Researcher: The target is a DUF4326 domain-containing protein from Brachybacterium, and the binder is a minibinder of 80 residues. These are the two starting sequences.
Target: MSPKRIRQRRTKGWRKPEGAVSVTRATKRGNHYRIVPVGRGYAVKDHHDEDWGRYPTIREARARAVQLYRVDVTDIDQGDIPQIQQELAGKDLMCWCPLDQPCHADVLLELANGADS
Starting binder: FIFRQRLSDGTTVTIEMPKKIRSMSKSLRIKLHLVLIEAYESRKSQIRALRSWASFLKKNDFERYLQAKEVIEDIIKQLQ

Predicted complex (target, then binder):
Amino acid sequence: MSPKRIRQRRTKGWRKPEGAVSVTRATKRGNHYRIVPVGRGYAVKDHHDEDWGRYPTIREARARAVQLYRVDVTDIDQGDIPQIQQELAGKDLMCWCPLDQPCHADVLLELANGADS
Amino acid sequence: FIFRQRLSDGTTVTIEMPKKIRSMSKSLRIKLHLVLIEAYESRKSQIRALRSWASFLKKNDFERYLQAKEVIEDIIKQLQ
Repeated sequence: MSPKRIRQRRTKGWRKPEGAVSVTRATKRGNHYRIVPVGRGYAVKDHHDEDWGRYPTIREARARAVQLYRVDVTDIDQGDIPQIQQELAGKDLMCWCPLDQPCHADVLLELANGADS
Repeated sequence: FIFRQRLSDGTTVTIEMPKKIRSMSKSLRIKLHLVLIEAYESRKSQIRALRSWASFLKKNDFERYLQAKEVIEDIIKQLQ
């Protein structure tokens, strides 16, 4: 049974499944590439307000933010993959993103569980 | 650190990133990776993209060009 992404909920009575790990923006493994509305579209920006692209739809902007997240966490100088595997292998990951939308949690699932080691 | 990518022409590129890459800012390292990832068609397309990007940096951001030039030259040498 493969680890999966779980959508966090704000509904009354919803509780975190035991053993699942939250990877929302407020956490260590959150995605710091944020989406900012600009005119009729969306910009993707980092912590330093550097602009990484403009997109007409939120889905396209989300996909770009996830691409940047992947490159960021696999950056050659740090190579976070061993720590990601240690922390997250075998665990379901939770984020607010709808399950049909791009989400950095999918990157973390891949890196933690699917690497050729 | 090894960068490895399957290209759409069926070849696999393996690049040993030079130690000098650590002197580049993180933003510039991410841009370098994006240049390689987006030029996924062939080794030739990656070389062309890297040369184009280096030329852009030299004209528009000479300080970043100085950070990146040796890394870019090393990677092109490995791709040839």
What does the site on the target look like?

Modeller: It is a mostly acidic surface with a greasy strip through it. The target's helices supply R64, Q67, L68, V71, D72 and T74, a strand supplies W52, and loops supply Y33, E50, D51, D75, I76, D77 and Q78. So there are many negative charges, a few hydrophobic side chains, and one positive charge at R64.

Researcher: How does the starting binder meet it, and how solid is that picture?

Modeller: Every structure and every outcome discussed here is a model's prediction; none of it is a laboratory measurement. In the model, the binder's helix 2 does most of the work. Its K26, R29 and K31 pair with the target's D72, D75 and E50, while I30 and L34 cover W52 and its neighbours. H33 rests against V71, and E38 pairs with the target's R64. Off that helix, R22 in helix 1 pairs with D77, and F1 in the opening loop touches I76. This design is the first incumbent.

Researcher: The first round makes two changes in helix 2, L34G/E38K. One removes a greasy side chain and the other reverses a charge. What happens?

Modeller: The modelled interaction gets much weaker, so the incumbent stays. L34 sits against the target's W52 and Q67, and E38 forms a salt bridge with R64. With G34 and K38 the model no longer settles on a trustworthy placement of the binder. A likely reason is that glycine offers no side chain to cover W52 while K38 brings a positive charge towards a positive R64. The round can't say which change matters more.

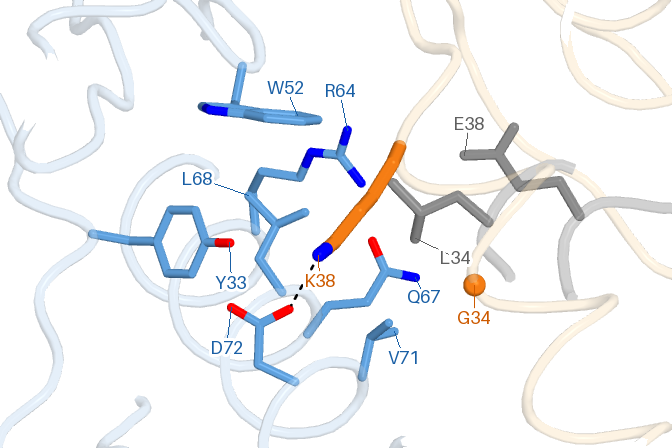
Close-up of L34G/E38K near the target's W52, R64 and Q67, with the old side chains in gray, the new ones in orange and the target's residues in blue. Each close-up shows one of several predicted models, with close polar atoms joined by dashes; the text goes by what most predictions agree on, which may be fewer bonds.

Researcher: Next is M17I/R22A. M17 is in a loop and R22 is in helix 1. How does the pair fare?

Modeller: It is predicted to be severely damaging, and the incumbent is kept. M17 has no lasting contact with the target, whereas R22 holds a salt bridge to the target's D77. The variant's pose is unreliable, so its new contacts can't be read. Alanine has no charge to offer D77, which probably hurts, though the change at M17 is not ruled out as a contributor.

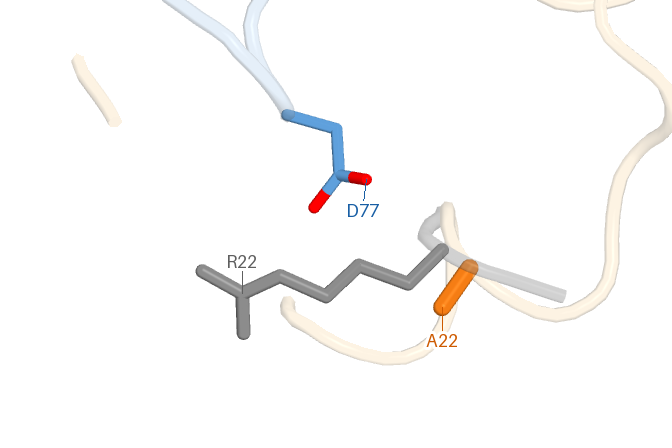
Close-up of R22A beside the target's D77, with the variant laid onto the earlier design's pose.

Researcher: The following round has one change, H33R, in the middle of helix 2. Does a longer, fully charged side chain suit that spot?

Modeller: Yes: the modelled interaction gets much stronger, and H33R is carried forward as the new incumbent. H33 only leans on the target's V71. R33 keeps that contact and adds hydrogen bonds to the backbone of V71 and T74, plus one to T74's side chain. Arginine's length and its several hydrogen-bonding groups plausibly let it do both jobs at once. As this is a single change, the gain belongs to position 33.

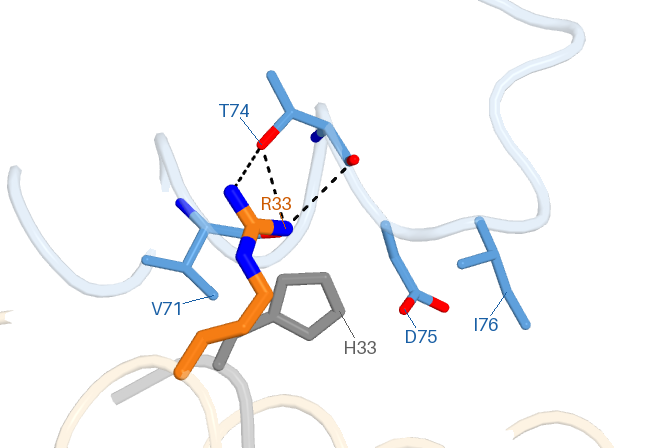
Close-up of H33R with the target's V71, T74, D75 and I76.

Researcher: Now K31A, again in helix 2, which trims a long charged side chain to a stub. What is the prediction?

Modeller: The modelled interaction gets weaker, so the incumbent, now carrying R33, stays. K31 forms a salt bridge with the target's E50 and lies against W52. A31 has no lasting contact with the target at all. The loss fits the chemistry, since alanine is too short and has no charge to answer E50.

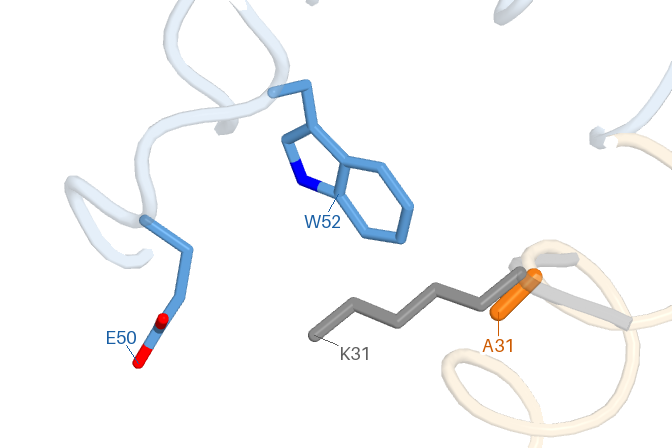
Close-up of K31A with the target's E50 and W52.

Researcher: The same change returns with a partner in the loop, M17L/K31A. Does the company alter anything?

Modeller: Not for the better: this pair is also predicted to be damaging, and the incumbent holds. Neither M17 nor L17 makes a lasting contact with the target. A31 does touch W52 this time, but the salt bridge to E50 is gone again. Losing that charge pair is the likeliest cause, given that K31A alone also weakens the interaction.

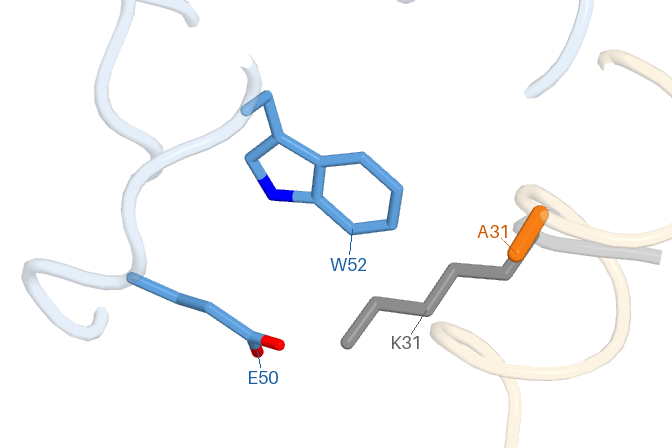
Close-up of K31A, from the M17L/K31A pair, with the target's E50 and W52.

Researcher: The next round is E16P/S45D. E16 is in the binder's strand 2 and S45 is in helix 3. What does the model make of it?

Modeller: The modelled interaction gets much weaker, and nothing is carried forward. Neither E16 nor S45 has a lasting contact with the target, so the contacts don't explain the result. The variant simply has no dependable pose. Proline often disrupts strands, so harm to the binder's own fold is a possibility, but S45D is present too and the two can't be separated.

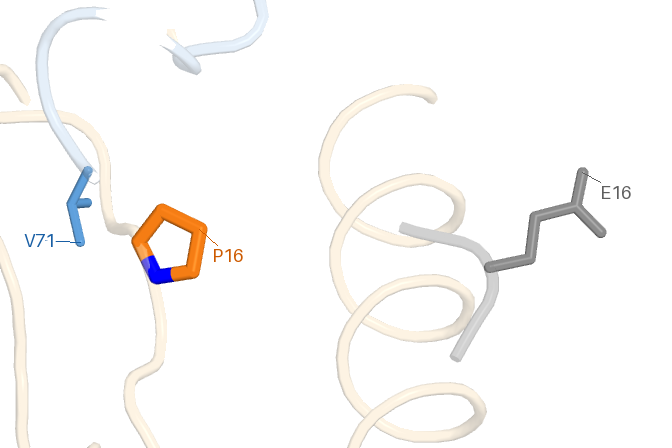
Close-up of E16P, laid onto the earlier design's pose, with the target's V71.

Researcher: K31G/R33I is next, with two neighbouring charged residues of helix 2 both becoming uncharged. How does that go?

Modeller: It is predicted to be severely damaging, and the incumbent remains. K31 pairs with the target's E50 and covers W52, while R33 hydrogen-bonds to V71 and T74. In the variant the model loses its grip on where the binder sits. Neither glycine nor isoleucine has a side chain that can form a salt bridge or a hydrogen bond, which probably accounts for much of the loss. How the blame divides between them stays open.

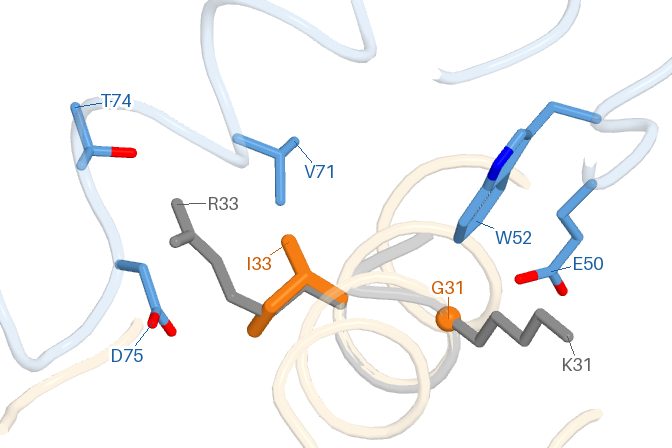
Close-up of K31G/R33I, laid onto the earlier design's pose, with the target's E50, W52, V71 and T74.

Researcher: What about R22F/S27F, which puts an aromatic ring at one position in helix 1 and another in helix 2?

Modeller: The modelled interaction gets much weaker, so the incumbent is unchanged. In the incumbent, R22 touches the target's I76 and pairs with D77, while S27 hydrogen-bonds to E50 and touches W52. With both phenylalanines in place, no reliable pose emerges. Phenylalanine can't replace the polar links to D77 and E50, which may be the problem, but the round doesn't show which ring does more harm.

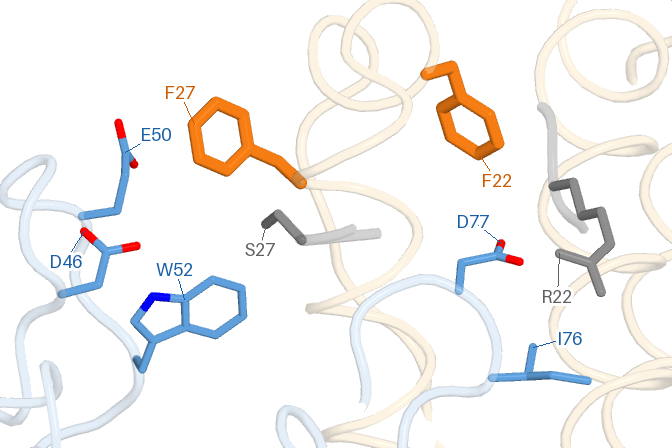
Close-up of R22F/S27F with the target's E50, W52, I76 and D77.

Researcher: R22V/L34S comes next. One change swaps a charge for a small greasy group, and the other swaps a greasy group for a small polar one. Does the site accept that?

Modeller: It doesn't: the pair is predicted to be severely damaging, and the incumbent stays. R22 serves the target's D77 and I76, and L34 covers W52 and Q67. The variant's placement can't be trusted. The polarity looks wrong at both ends, with valine near an acid and serine near a tryptophan. Even so, neither change is tested alone here.

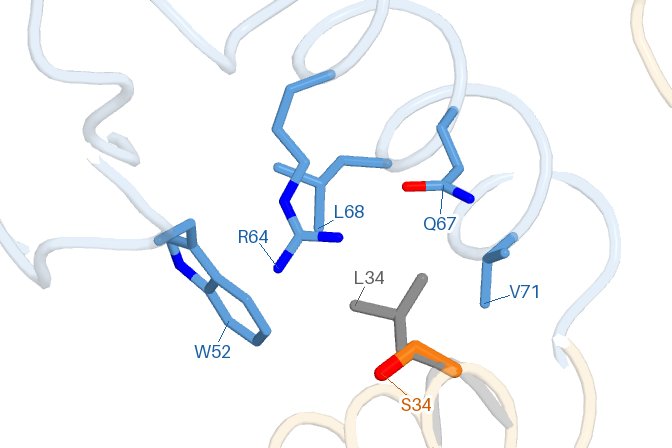
Close-up of L34S, laid onto the earlier design's pose, with the target's W52, R64, Q67 and L68.

Researcher: The next pair is S27F/R33K, both in helix 2. The second change keeps the positive charge. Is that enough?

Modeller: The modelled interaction gets weaker, though the binder still has a confident pose, and the incumbent is kept. F27 touches the target's W52 but drops the hydrogen bond to E50. K33 still touches V71 and gains a salt bridge with D75, yet it loses the hydrogen bonds to V71 and T74. The untouched K31 also loses its salt bridge with E50. The lost polar contacts probably outweigh the new one, but the round doesn't say which change costs more.

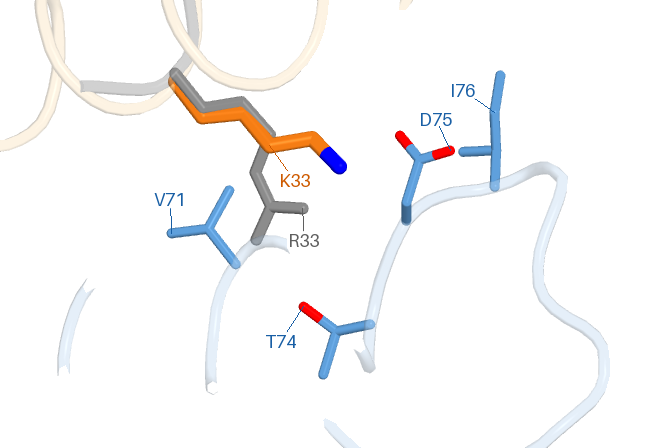
Close-up of R33K with the target's V71, T74, D75 and I76.

Researcher: Now E38D/Y40K. The first shortens an acid in helix 2, and the second puts a lysine in the loop that follows. What is the outcome?

Modeller: The modelled interaction gets stronger, and both changes are carried forward into a new incumbent. D38 keeps the salt bridge that E38 makes with the target's R64. Neither Y40 nor K40 has a lasting contact with the target. The visible gain is at the unchanged L34, which now also touches the target's R64. That extra contact may contribute, but the credit can't be assigned to either change.

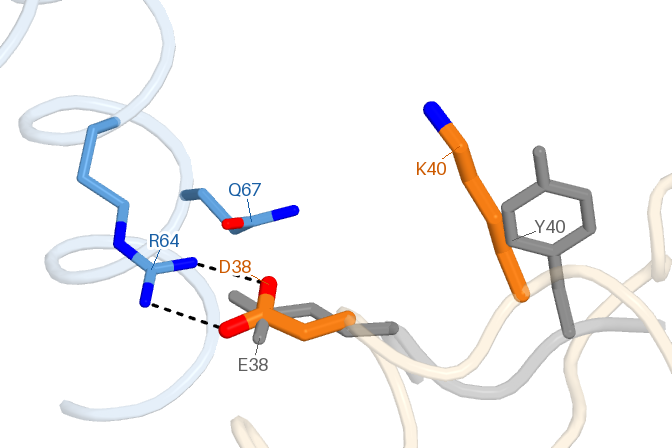
Close-up of E38D/Y40K with the target's R64 and Q67.

Researcher: R29K is a single change in helix 2, one positive side chain for another. How does the incumbent's replacement look?

Modeller: It is predicted to be severely damaging, so the incumbent stays. R29 forms a salt bridge with the target's D75 and lies against I76. K29 has the same charge, yet the model finds no dependable pose. Charge alone is evidently not enough here. Arginine's larger head group may serve the acid and the greasy neighbour together better than lysine does.

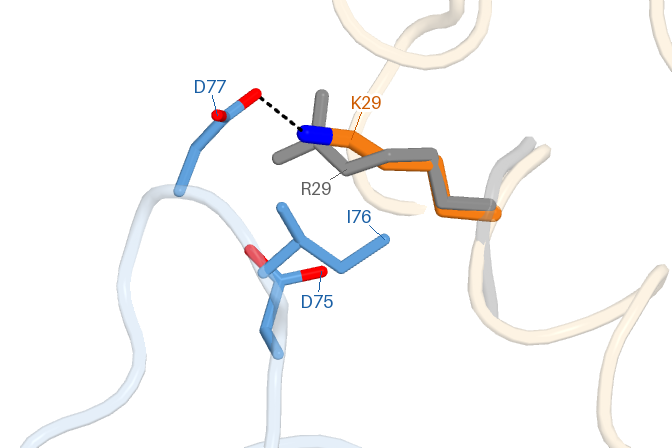
Close-up of R29K with the target's D75, I76 and D77.

Researcher: The same position changes again in F1L/R29M, together with the binder's first residue. What does the model say?

Modeller: The modelled interaction gets much weaker, and the incumbent is untouched. F1 and R29 both touch the target's I76, and R29 also pairs with D75. The variant has no pose worth reading. Methionine is uncharged and can't pair with D75, a probable cause that agrees with how sensitive position 29 already looks. F1L may add to the harm.

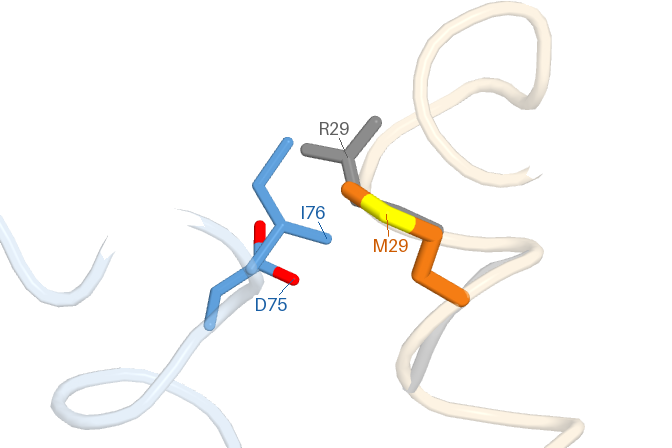
Close-up of R29M, laid onto the earlier design's pose, with the target's D75 and I76.

Researcher: The next round is I30D/K31R, which places an acid next to an arginine in helix 2. Is that accepted?

Modeller: No, it is predicted to be severely damaging, and nothing is carried forward. I30 nestles among the target's W52, V71 and D72, while K31 pairs with E50 and covers W52. The model can't place the variant with confidence. An aspartate facing greasy side chains and another acid is a likely cause. K31R keeps its charge, but its share is unknown.

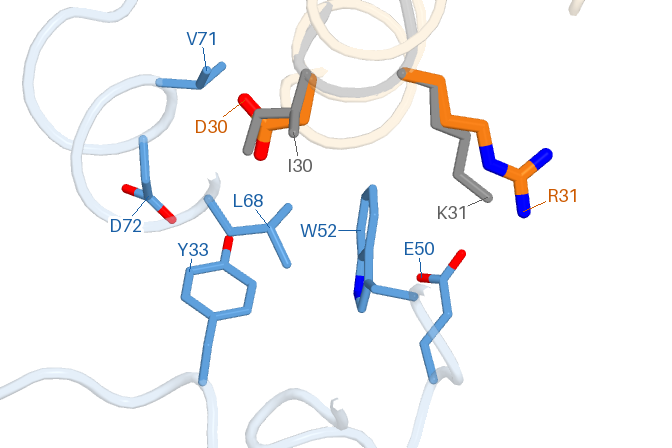
Close-up of I30D/K31R, laid onto the earlier design's pose, with the target's E50, W52, V71 and D72.

Researcher: What does S27I do by itself? It replaces a small polar residue with a larger greasy one.

Modeller: It is predicted to be tolerated, with the interaction about as strong as before, so the incumbent is kept. In this incumbent, S27 only grazes the target's E50 and W52. I27 makes a fuller contact with W52, and the unchanged R22 regains a salt bridge with D77. Those gains don't register as an improvement, and the contacts don't show why.

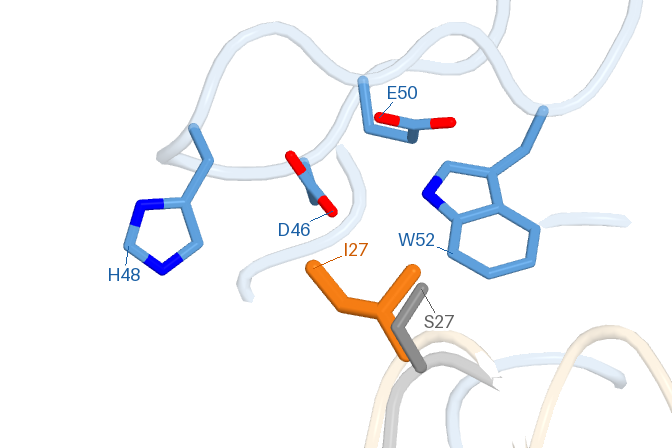
Close-up of S27I with the target's E50 and W52.

Researcher: R22K/S27T follows. Both changes are modest: one keeps the charge, and the other adds a little bulk to a serine. Where does that land?

Modeller: The modelled interaction gets stronger, and both changes join the new incumbent. K22 makes only a faint contact with the target's D77, much as R22 does in this incumbent with D77 and I76. T27 sits more firmly against E50 and W52, and the unchanged K31 gains extra contact with E50. Threonine's added bulk, with its polar group kept, may suit the space between an acid and a tryptophan. Still, the pair shares the credit.

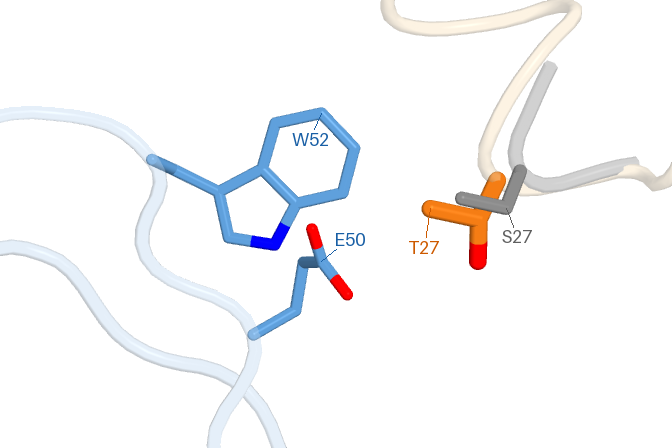
Close-up of S27T with the target's E50 and W52.

Researcher: I30E is a single change, an acid in the middle of helix 2. What is predicted?

Modeller: The modelled interaction gets much weaker, and the incumbent holds. I30 again fills the space between the target's W52, V71 and D72, and with E30 the confident pose disappears. A negative charge probably fits badly against greasy residues with D72 close by. Here no partner change can share the blame.

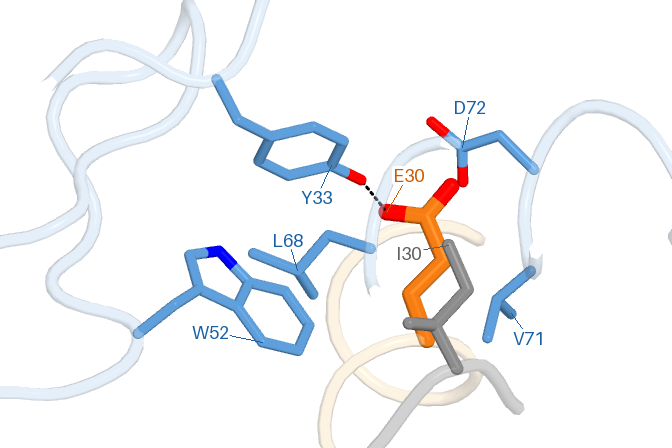
Close-up of I30E with the target's W52, L68, V71 and D72.

Researcher: And F1L/I21T, which trims two greasy residues, one in the opening loop and one in helix 1?

Modeller: It is predicted to be severely damaging, so neither change is kept. Oddly, L1 and T21 both still touch the target's I76, as F1 and I21 do. The losses appear elsewhere: K26 no longer rests against D72, and T27 and K31 lose contact with E50. Less greasy surface near I76 may loosen the fit, but the contacts don't fully explain so large a drop.

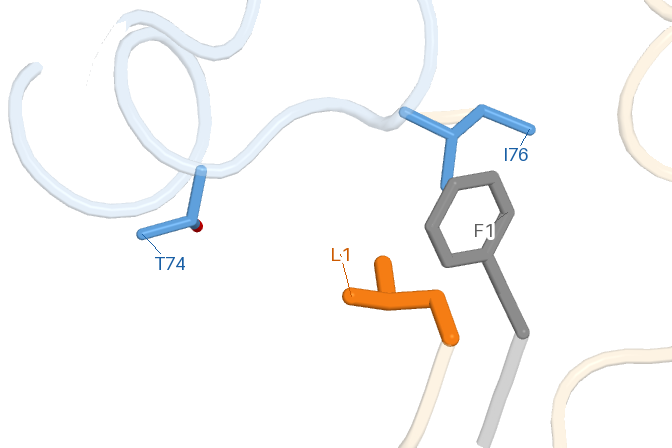
Close-up of F1L with the target's T74 and I76.

Researcher: Which design stands at the end, then?

Modeller: The incumbent from R22K/S27T, which also carries H33R and E38D/Y40K. Its modelled interaction is much stronger than the starting design's, and its pose is confident.
Final binder: FIFRQRLSDGTTVTIEMPKKIKSMSKTLRIKLRLVLIDAKESRKSQIRALRSWASFLKKNDFERYLQAKEVIEDIIKQLQ

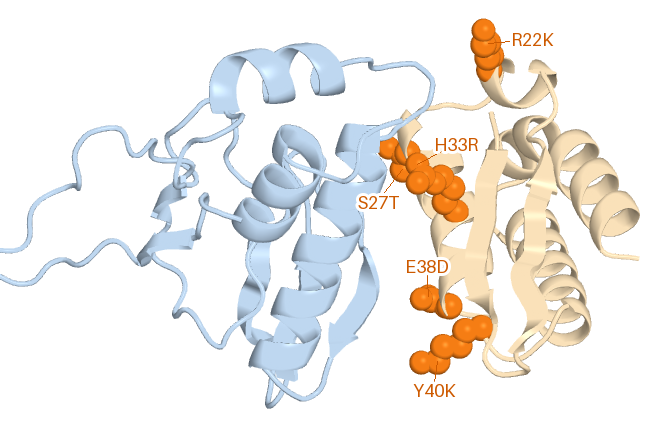
The whole final complex, with the target in pale blue, the binder in pale orange, and the side chains that differ from the start as orange spheres.

Researcher: What does this target want from a binder?

Modeller: The predictions favor a helix that lays a greasy stripe along the target's W52 and V71, with positive charges on either side to meet the acids. Position 30 needs a hydrophobic residue such as isoleucine: glutamate fails there alone, and aspartate fails in a pair. Leucine at 34 covers W52, and both glycine and serine fail there, though always with a partner change.

Researcher: And the charged positions?

Modeller: Position 29 wants arginine specifically, facing D75, because even lysine fails. Position 33 also favors arginine, which reaches V71 and T74; it clearly beats histidine, while lysine and isoleucine do worse in pairs. Lysine at 31 answers E50, and losing it to alanine weakens the interaction. K26 pairs with D72 but is never varied, so its importance is only inferred. Position 38 should stay acidic to meet the target's R64.

Researcher: What about the edges, and what should a designer avoid?

Modeller: At 22, a positive charge looks safest, since alanine, phenylalanine and valine all appear in failing pairs. At 27, threonine does well alongside R22K, isoleucine is tolerated, and phenylalanine appears only in weaker pairs. F1 and I21 are best left greasy and full-sized near I76, though that rests on paired changes. Above all, avoid placing acids against W52, V71 and D72, or trading the arginines at 29 and 33 for something merely similar. And be wary of changes far from the target, because E16P/S45D shows that a binder can fail in the model without losing any direct contact of the changed residues.